The surface this nanobody is modelled to cover is helical: one stretch is rich in leucine, and a second carries several acids along with an exposed phenylalanine. It belongs to a DsrE family protein from Desulfonatronospira, and the sequence shown may be only one domain of it.

Target sequence: MKEVTVLIRDPEQQYEGLRTSLGLLLHATGVNMVMLDHEIAQLDEAFEDNMGFLDEMEGERYSNNQANVDKYEFKPIDKEGIYELVKKSDIVIPF

Starting nanobody, 116 residues: QVQLQESGGGLVQAGGSLRLSCAASGNSYSIDTAGWYRQAPGKEREFVAGIRRSSTLYADSVKGRFTISRDNAKNTVYLQMNSLKPEDTAVYYCAARFERLRPRYWGQGTQVTVSS

A model of the two together, with the target as the first chain:
């Protein structure tokens, strides 16, 4: 019912942003996770597993960084798309 | 054709246990990510437990009572449900994504009924 957009720009906060997205999904909240500007900086097994869980729980994940789209199957998004996500979301959480 | 078949559901008294199985057939690819979901009458489907490799994730309402596991040789995922409560009554669905395949597949569901 509620929809949240999680915006992750700081590379040092990428894992925390992913964990927050999962926590929101566990509480029946729709989540759009947007990885901004930077490729995933520390892709380890835990990060990959948590992205898999996000997908299993029907979270959406987008990036404006082409490496994330090509390597990790993020959906591409541009500035206009980000604006539309923010506009339709009940809450926006920045990292 | 990839198929997921759940089994192990049934009627059990509160405090009891059940073990659900989800067997994959129709290809030779290993399960990459798998999970269990449930839907009670009049409610939305909710996540119960997930597994990828050795990593697991549980909904708060089942932590400590349910355990997800897998047998890679049999391409099968299990949900051990202990200390069952009437609130656990639902149709339980298995879902999985396989290595090298993009779609997520769903089973048909198995009914779990917990009587007080």

Residues are numbered sequentially along each chain, so the nanobody numbers follow no antibody scheme. On the target, the first stretch includes R19, L22, G23, L26 and H27. The second runs from E45 through A46, D49, N50, G52 and F53 to E56 and M57. A binder here has to cover greasy side chains and answer negative charge at the same time. Every structure and binding effect described below is a computed prediction, not a measurement, and whether any of these designs really binds is unknown. The starting nanobody cannot be placed on the target with confidence, so its contacts are unknown too.

Round 1 makes the edit R52Y in CDR2, and it is disfavored by the calculation against the starting design. Arginine is long and positively charged; tyrosine gives up that charge for an aromatic ring. Neither version has a reliable predicted placement, so there are no contacts to explain the result. The starting design remains the best design so far.

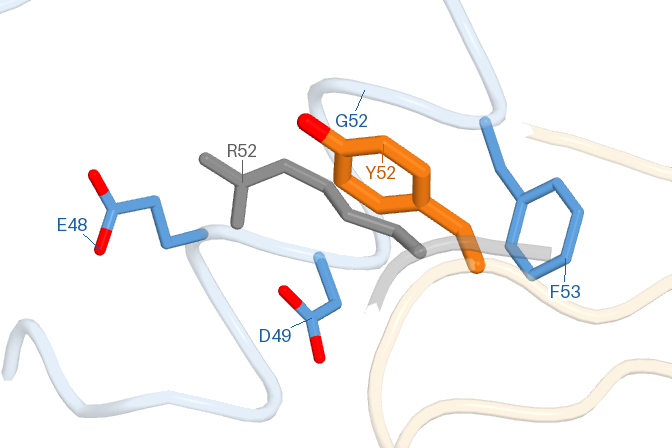
The R52Y edit, with the old side chain in gray, the new one in orange and the target's E48, D49, G52 and F53 in blue. Here and below, any dashes link polar atoms that lie close in one sampled model; the discussion ignores those that don't recur across predictions.

Round 2 moves to CDR3 with R104Y, and the calculation disfavors this one as well. The trade is the same, a positive charge for a ring that can still form hydrogen bonds. With no trustworthy pose before or after, what residue 104 does at the interface stays open, and the starting design is kept.

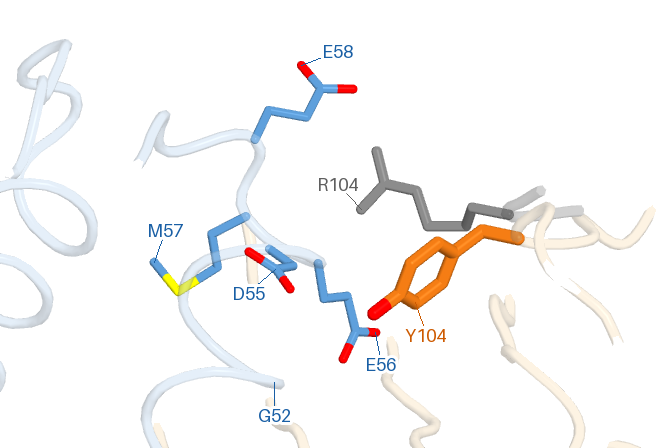
The R104Y edit beside the target's D55, E56, M57 and E58, with G52 also drawn.

Round 3 returns to CDR2 with S55Y, which is disfavored. Serine is small and polar; tyrosine keeps a hydroxyl group but adds a great deal of bulk. Again neither side chain can be located with confidence, so the contacts cannot say whether that bulk is the problem. Nothing is carried forward.

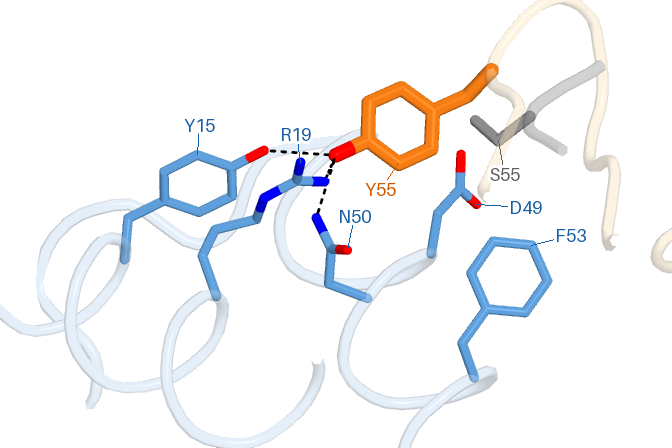
The S55Y edit, with Y15, R19, D49, N50 and F53 of the target.

Round 4 tries R104V, and it too is disfavored. Valine is shorter than arginine, uncharged and greasy. On a surface with so many acids, losing a positive charge could plausibly cost something, but without a dependable pose that is only a guess. The starting design stays in place.

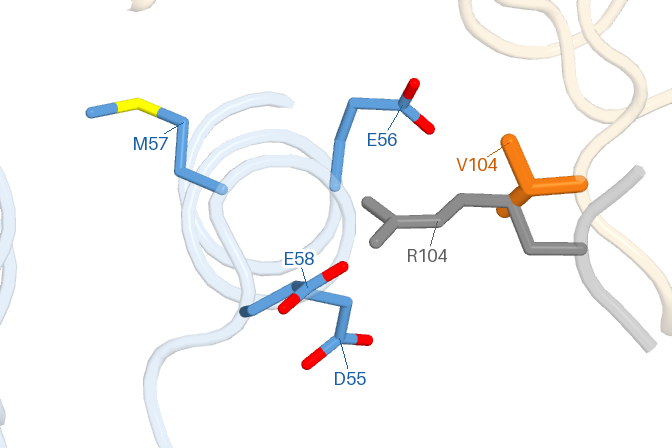
The R104V edit, shown with the target's D55, E56, M57 and E58.

Round 5 tests R52N, another edit disfavored by the calculation. Asparagine is still polar but is shorter and carries no charge. The interface remains unresolved in both versions, so the contacts offer no reason, and the best design so far is still the starting one.

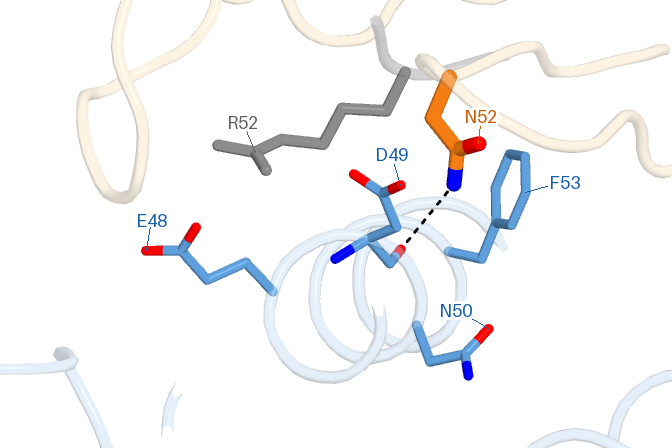
The R52N edit near E48, D49, N50 and F53 of the target.

Round 6 makes the edit T33Y in CDR1, and it is strongly favored by the calculation. The contacts of T33 are unknown, because the starting design has no confident pose. Y33 does have a predicted place: it packs against the target's F53 and E56. A likely reason is that tyrosine brings a broad aromatic surface to lay against F53, where threonine has little to offer. T33Y is carried forward, and the design that holds it becomes the best so far.

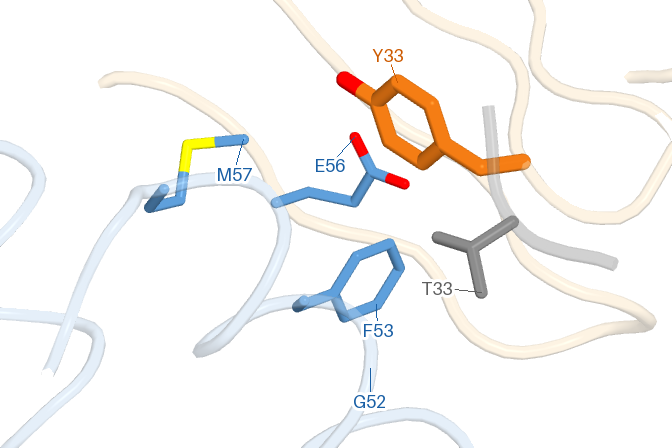
The T33Y edit, with the target's G52, F53, E56 and M57.

Round 7 puts L57F into that design, and the calculation strongly disfavors it. L57, at the end of CDR2, packs on the target's L26 and F53, greasy against greasy. Phenylalanine is just as greasy but larger, and with it the confident placement is lost. The extra size may be what this spot cannot take. L57 is kept.

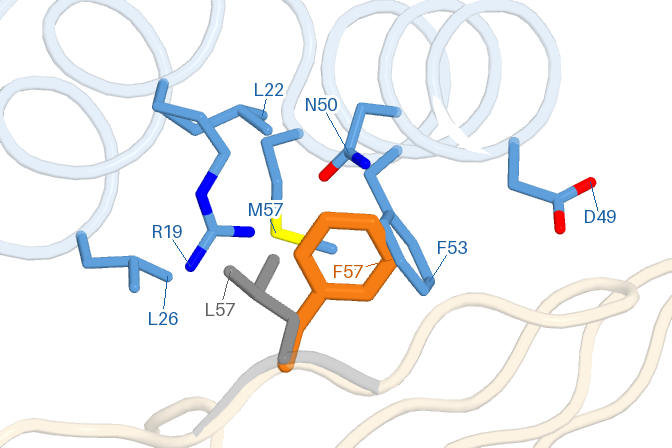
The L57F edit laid onto the pose of the earlier design, with R19, L22, L26, D49, N50, F53 and M57 of the target.

Round 8 comes back to CDR3 with R104N, which is strongly disfavored. Now the old contacts can be read: the side chain of R104 forms a salt bridge with the target's E56 and also hydrogen bonds to that residue's backbone. Asparagine is polar but neutral, so it cannot form the salt bridge, and no confident pose survives the change. The lost charge is the probable cause, and R104 stays.

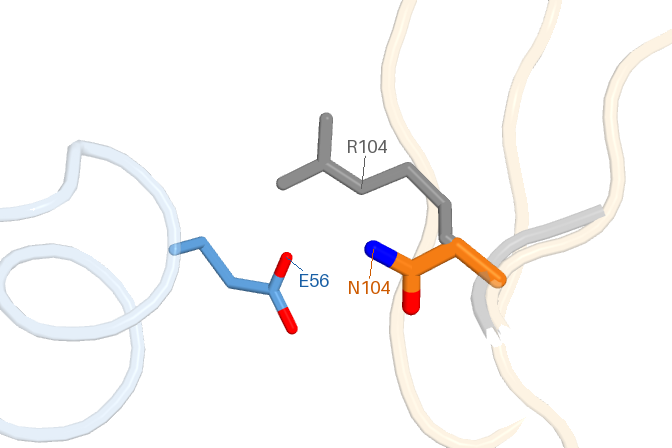
The R104N edit laid onto the pose of the earlier design, opposite the target's E56.

Round 9 trims a single hydroxyl group with S55A, and the edit is strongly disfavored. S55 hydrogen bonds to the target's D49 and packs on D49 and F53. A55 keeps the packing but has no side-chain group to hydrogen bond with. Nearby, the binder's R52 loses its hydrogen bond to the backbone of D49 and R53 no longer packs on D49, while Y37 gains a hydrogen bond to the backbone of E56. The missing polar group probably matters, though these neighboring shifts may share the blame. S55 is retained.

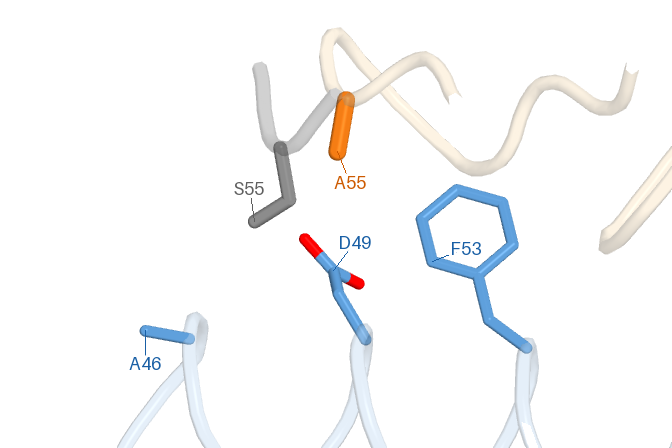
The S55A edit, with A46, D49 and F53 of the target.

Round 10 goes the other way with S55K, long and positively charged, and the result is again disfavored. K55 hydrogen bonds to the target's N50 rather than D49, and it packs only on F53. There are gains elsewhere: the binder's R45 forms a salt bridge with the target's E58, and the backbones of D60 and the target's L26 hydrogen bond to each other. Against that, R52 loses its hydrogen bond to the backbone of D49 and its packing on D49 and G52. Lysine's length may displace the loop from D49. The best design so far is unchanged.

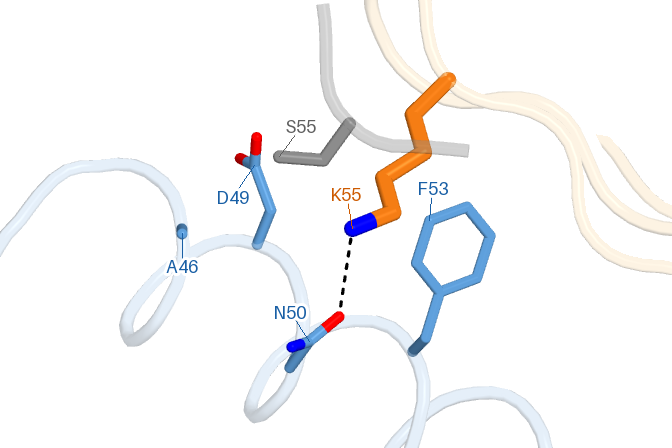
The S55K edit beside the target's A46, D49, N50 and F53.

Round 11 removes the side chain altogether with S55G, and this is disfavored. G55 has only a slight touch on F53, and both the hydrogen bond to D49 and the packing there are gone. The binder's R52 also loses its hydrogen bonds to the backbones of E48 and D49, and R53 its packing on D49. As with alanine and lysine, the hydrogen bond from residue 55 to D49 is missing, which is a reasonable partial explanation. S55 holds its place.

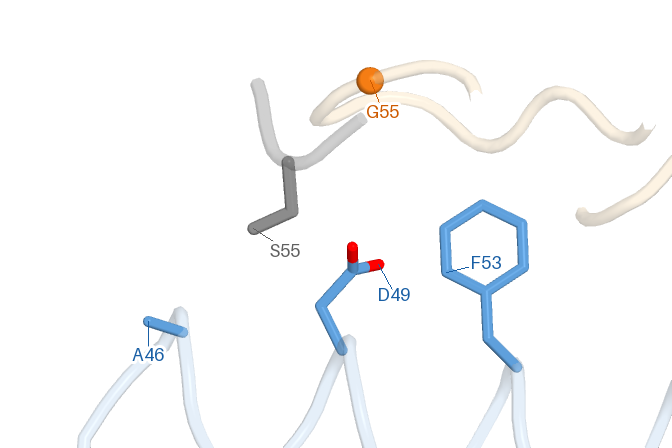
The S55G edit, with the target's A46, D49 and F53.

Round 12 repeats R52Y, this time in the design that carries Y33, and the edit is strongly favored by the calculation. R52 has a salt bridge with the target's D49, hydrogen bonds to the backbones of E48 and D49, and packing on D49, G52 and F53. Y52 keeps only the packing, on the same three residues. R53 also gives up its salt bridges with E45 and E48 and its packing on E45. In return, S54 hydrogen bonds to D49 through both backbone and side chain, and S55 gains a hydrogen bond to N50. The aromatic ring may simply suit F53 better than arginine does, but the contacts don't fully account for so large a gain. The edit was disfavored when residue 33 was threonine, so its predicted value seems to depend on Y33. R52Y joins T33Y in the best design so far.

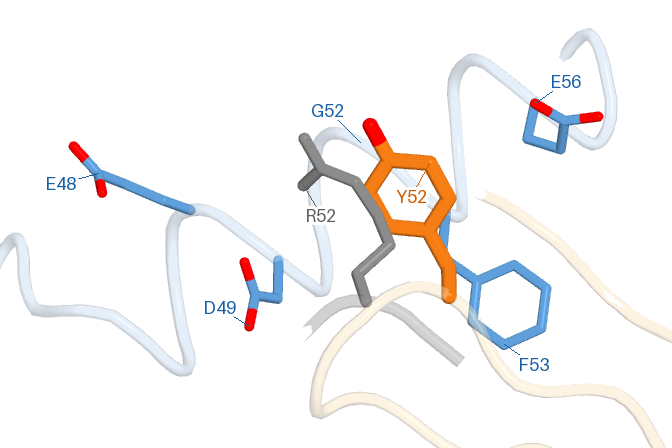
The R52Y edit in the design with Y33, with E48, D49, G52, F53 and E56 of the target.

Round 13 changes the new residue with Y52H, and the calculation strongly disfavors it. H52 still packs on the target's G52 and F53 but no longer on D49. Histidine is aromatic too, yet its ring is smaller and more polar, so it may cover this patch less well. One lost contact is thin evidence for so large a drop. Y52 is kept.

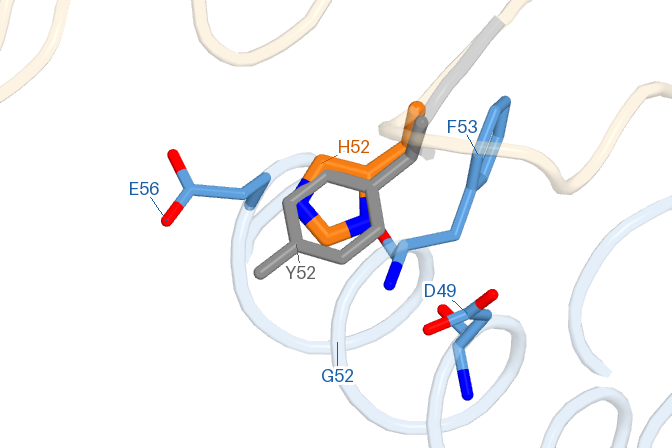
The Y52H edit, with the target's D49, G52, F53 and E56.

Round 14 tries R104G, which is strongly disfavored. R104 again has its salt bridge with E56 and its hydrogen bond to the backbone there. Glycine has no side chain to provide either, and the model no longer finds a confident pose. Loss of the positive charge is the likely reason, as it could be for every replacement tried here. R104 remains.

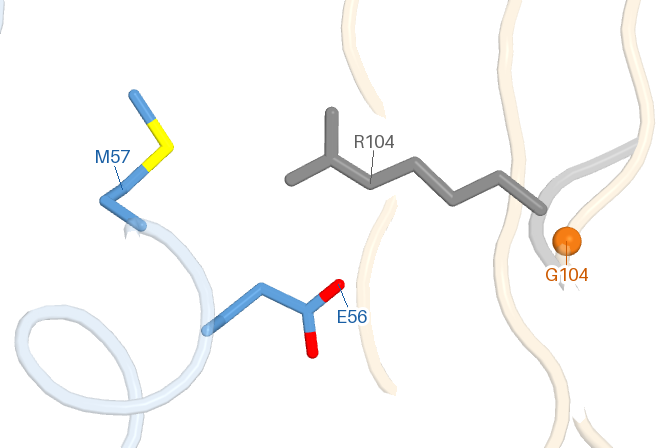
The R104G edit laid onto the pose of the earlier design, with E56 and M57 of the target.

Round 15 makes the edit L57Y, and it is strongly disfavored. In the current design L57 packs on the target's L22, L26 and F53, a greasy trio. Tyrosine is bulkier and adds a polar hydroxyl group, and the confident pose disappears. Phenylalanine failed without that hydroxyl, so size is the simpler suspect. L57 stays.

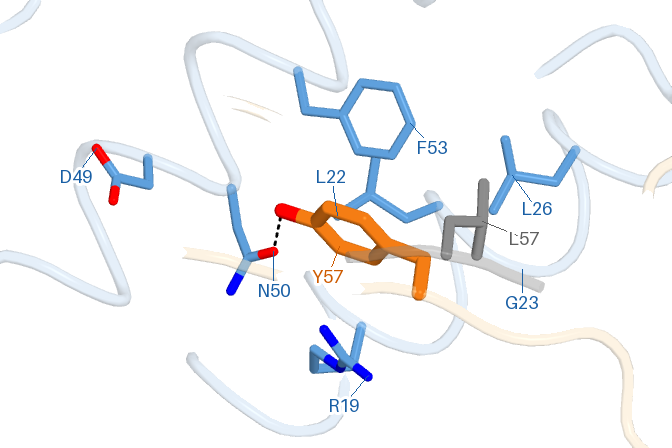
The L57Y edit among the target's R19, L22, G23, L26, D49, N50 and F53.

Round 16 cuts residue 52 back with Y52A, and the outcome is strongly disfavored. A52 still packs on the target's D49 and F53 but loses G52. Y33 lets go of E56, packing instead on D49 and G52 and hydrogen bonding to the backbone of E48. R53 loses its packing on D49, and S55 its hydrogen bond to N50. Alanine is probably too small to fill the space that tyrosine covers. Y52 is retained.

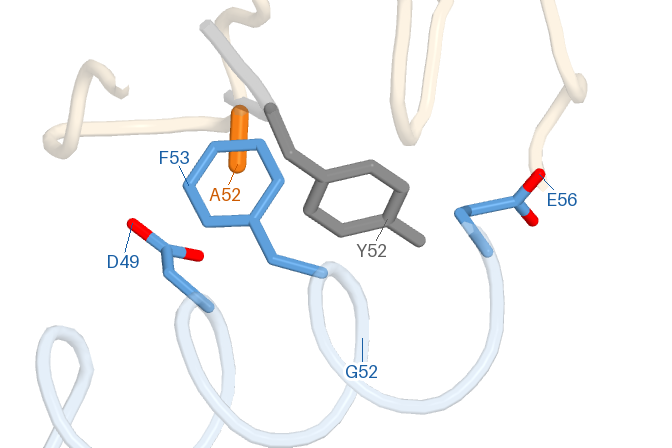
The Y52A edit, with D49, G52, F53 and E56 of the target.

Round 17 tests G50L at the start of CDR2, and it is strongly disfavored. G50 makes only light contact with the target's F53, so little direct binding is at stake. Leucine adds a bulky side chain, and the confident placement is lost, perhaps because there is no room for it. G50 is kept.

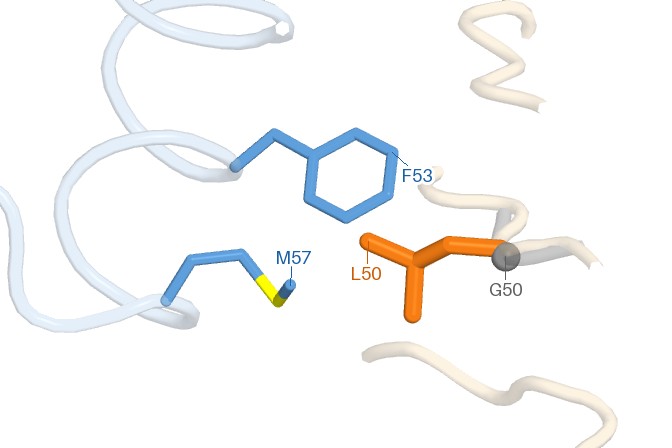
The G50L edit laid onto the pose of the earlier design, with the target's F53 and M57.

The overall best is therefore the starting nanobody with T33Y and R52Y, strongly favored over the start and now with a confident predicted interface.

Final design: QVQLQESGGGLVQAGGSLRLSCAASGNSYSIDYAGWYRQAPGKEREFVAGIYRSSTLYADSVKGRFTISRDNAKNTVYLQMNSLKPEDTAVYYCAARFERLRPRYWGQGTQVTVSS

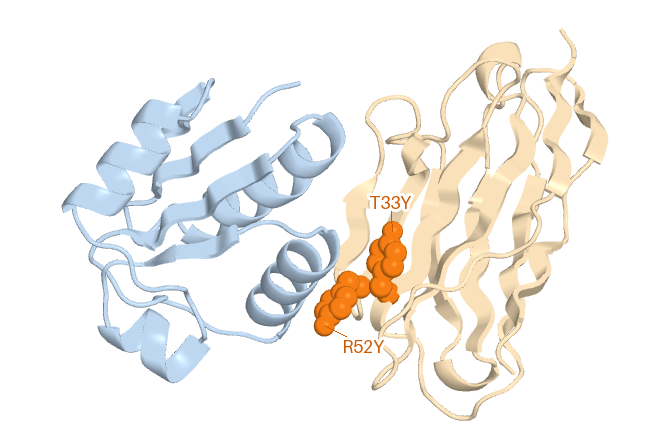
The whole final complex, with the target in pale blue, the binder in pale orange and the side chains that differ from the start as orange spheres.

What this target wants, as far as the predictions go, is a binder that covers F53 and answers the acids around it. They favor tyrosine at 33, packing on F53 and E56, though only threonine was compared with it. They favor tyrosine at 52 as well, on D49, G52 and F53, but only once Y33 is present; histidine and alanine are poor substitutes in that setting. Position 57 calls for a greasy side chain of leucine's size against L22, L26 and F53, and both larger aromatics are disfavored. Position 104 calls for arginine facing E56, since none of the four uncharged replacements is favored. At 55, serine is preferred to alanine, glycine, lysine and tyrosine, which suggests a small side chain that can still hydrogen bond. Glycine at 50 is best left alone, at least where leucine is the alternative.

Other residues contribute to the final model without having been tested: F47 packs on L26 and M57, R97 forms a salt bridge with E56, S54 hydrogen bonds to D49, and the backbone of T56 hydrogen bonds to R19. The predictions give no reason to disturb them. They advise against adding bulk at 50 or 57 and against removing the positive charge at 104. They also suggest retesting a disfavored edit once its neighbors have changed, as R52Y shows.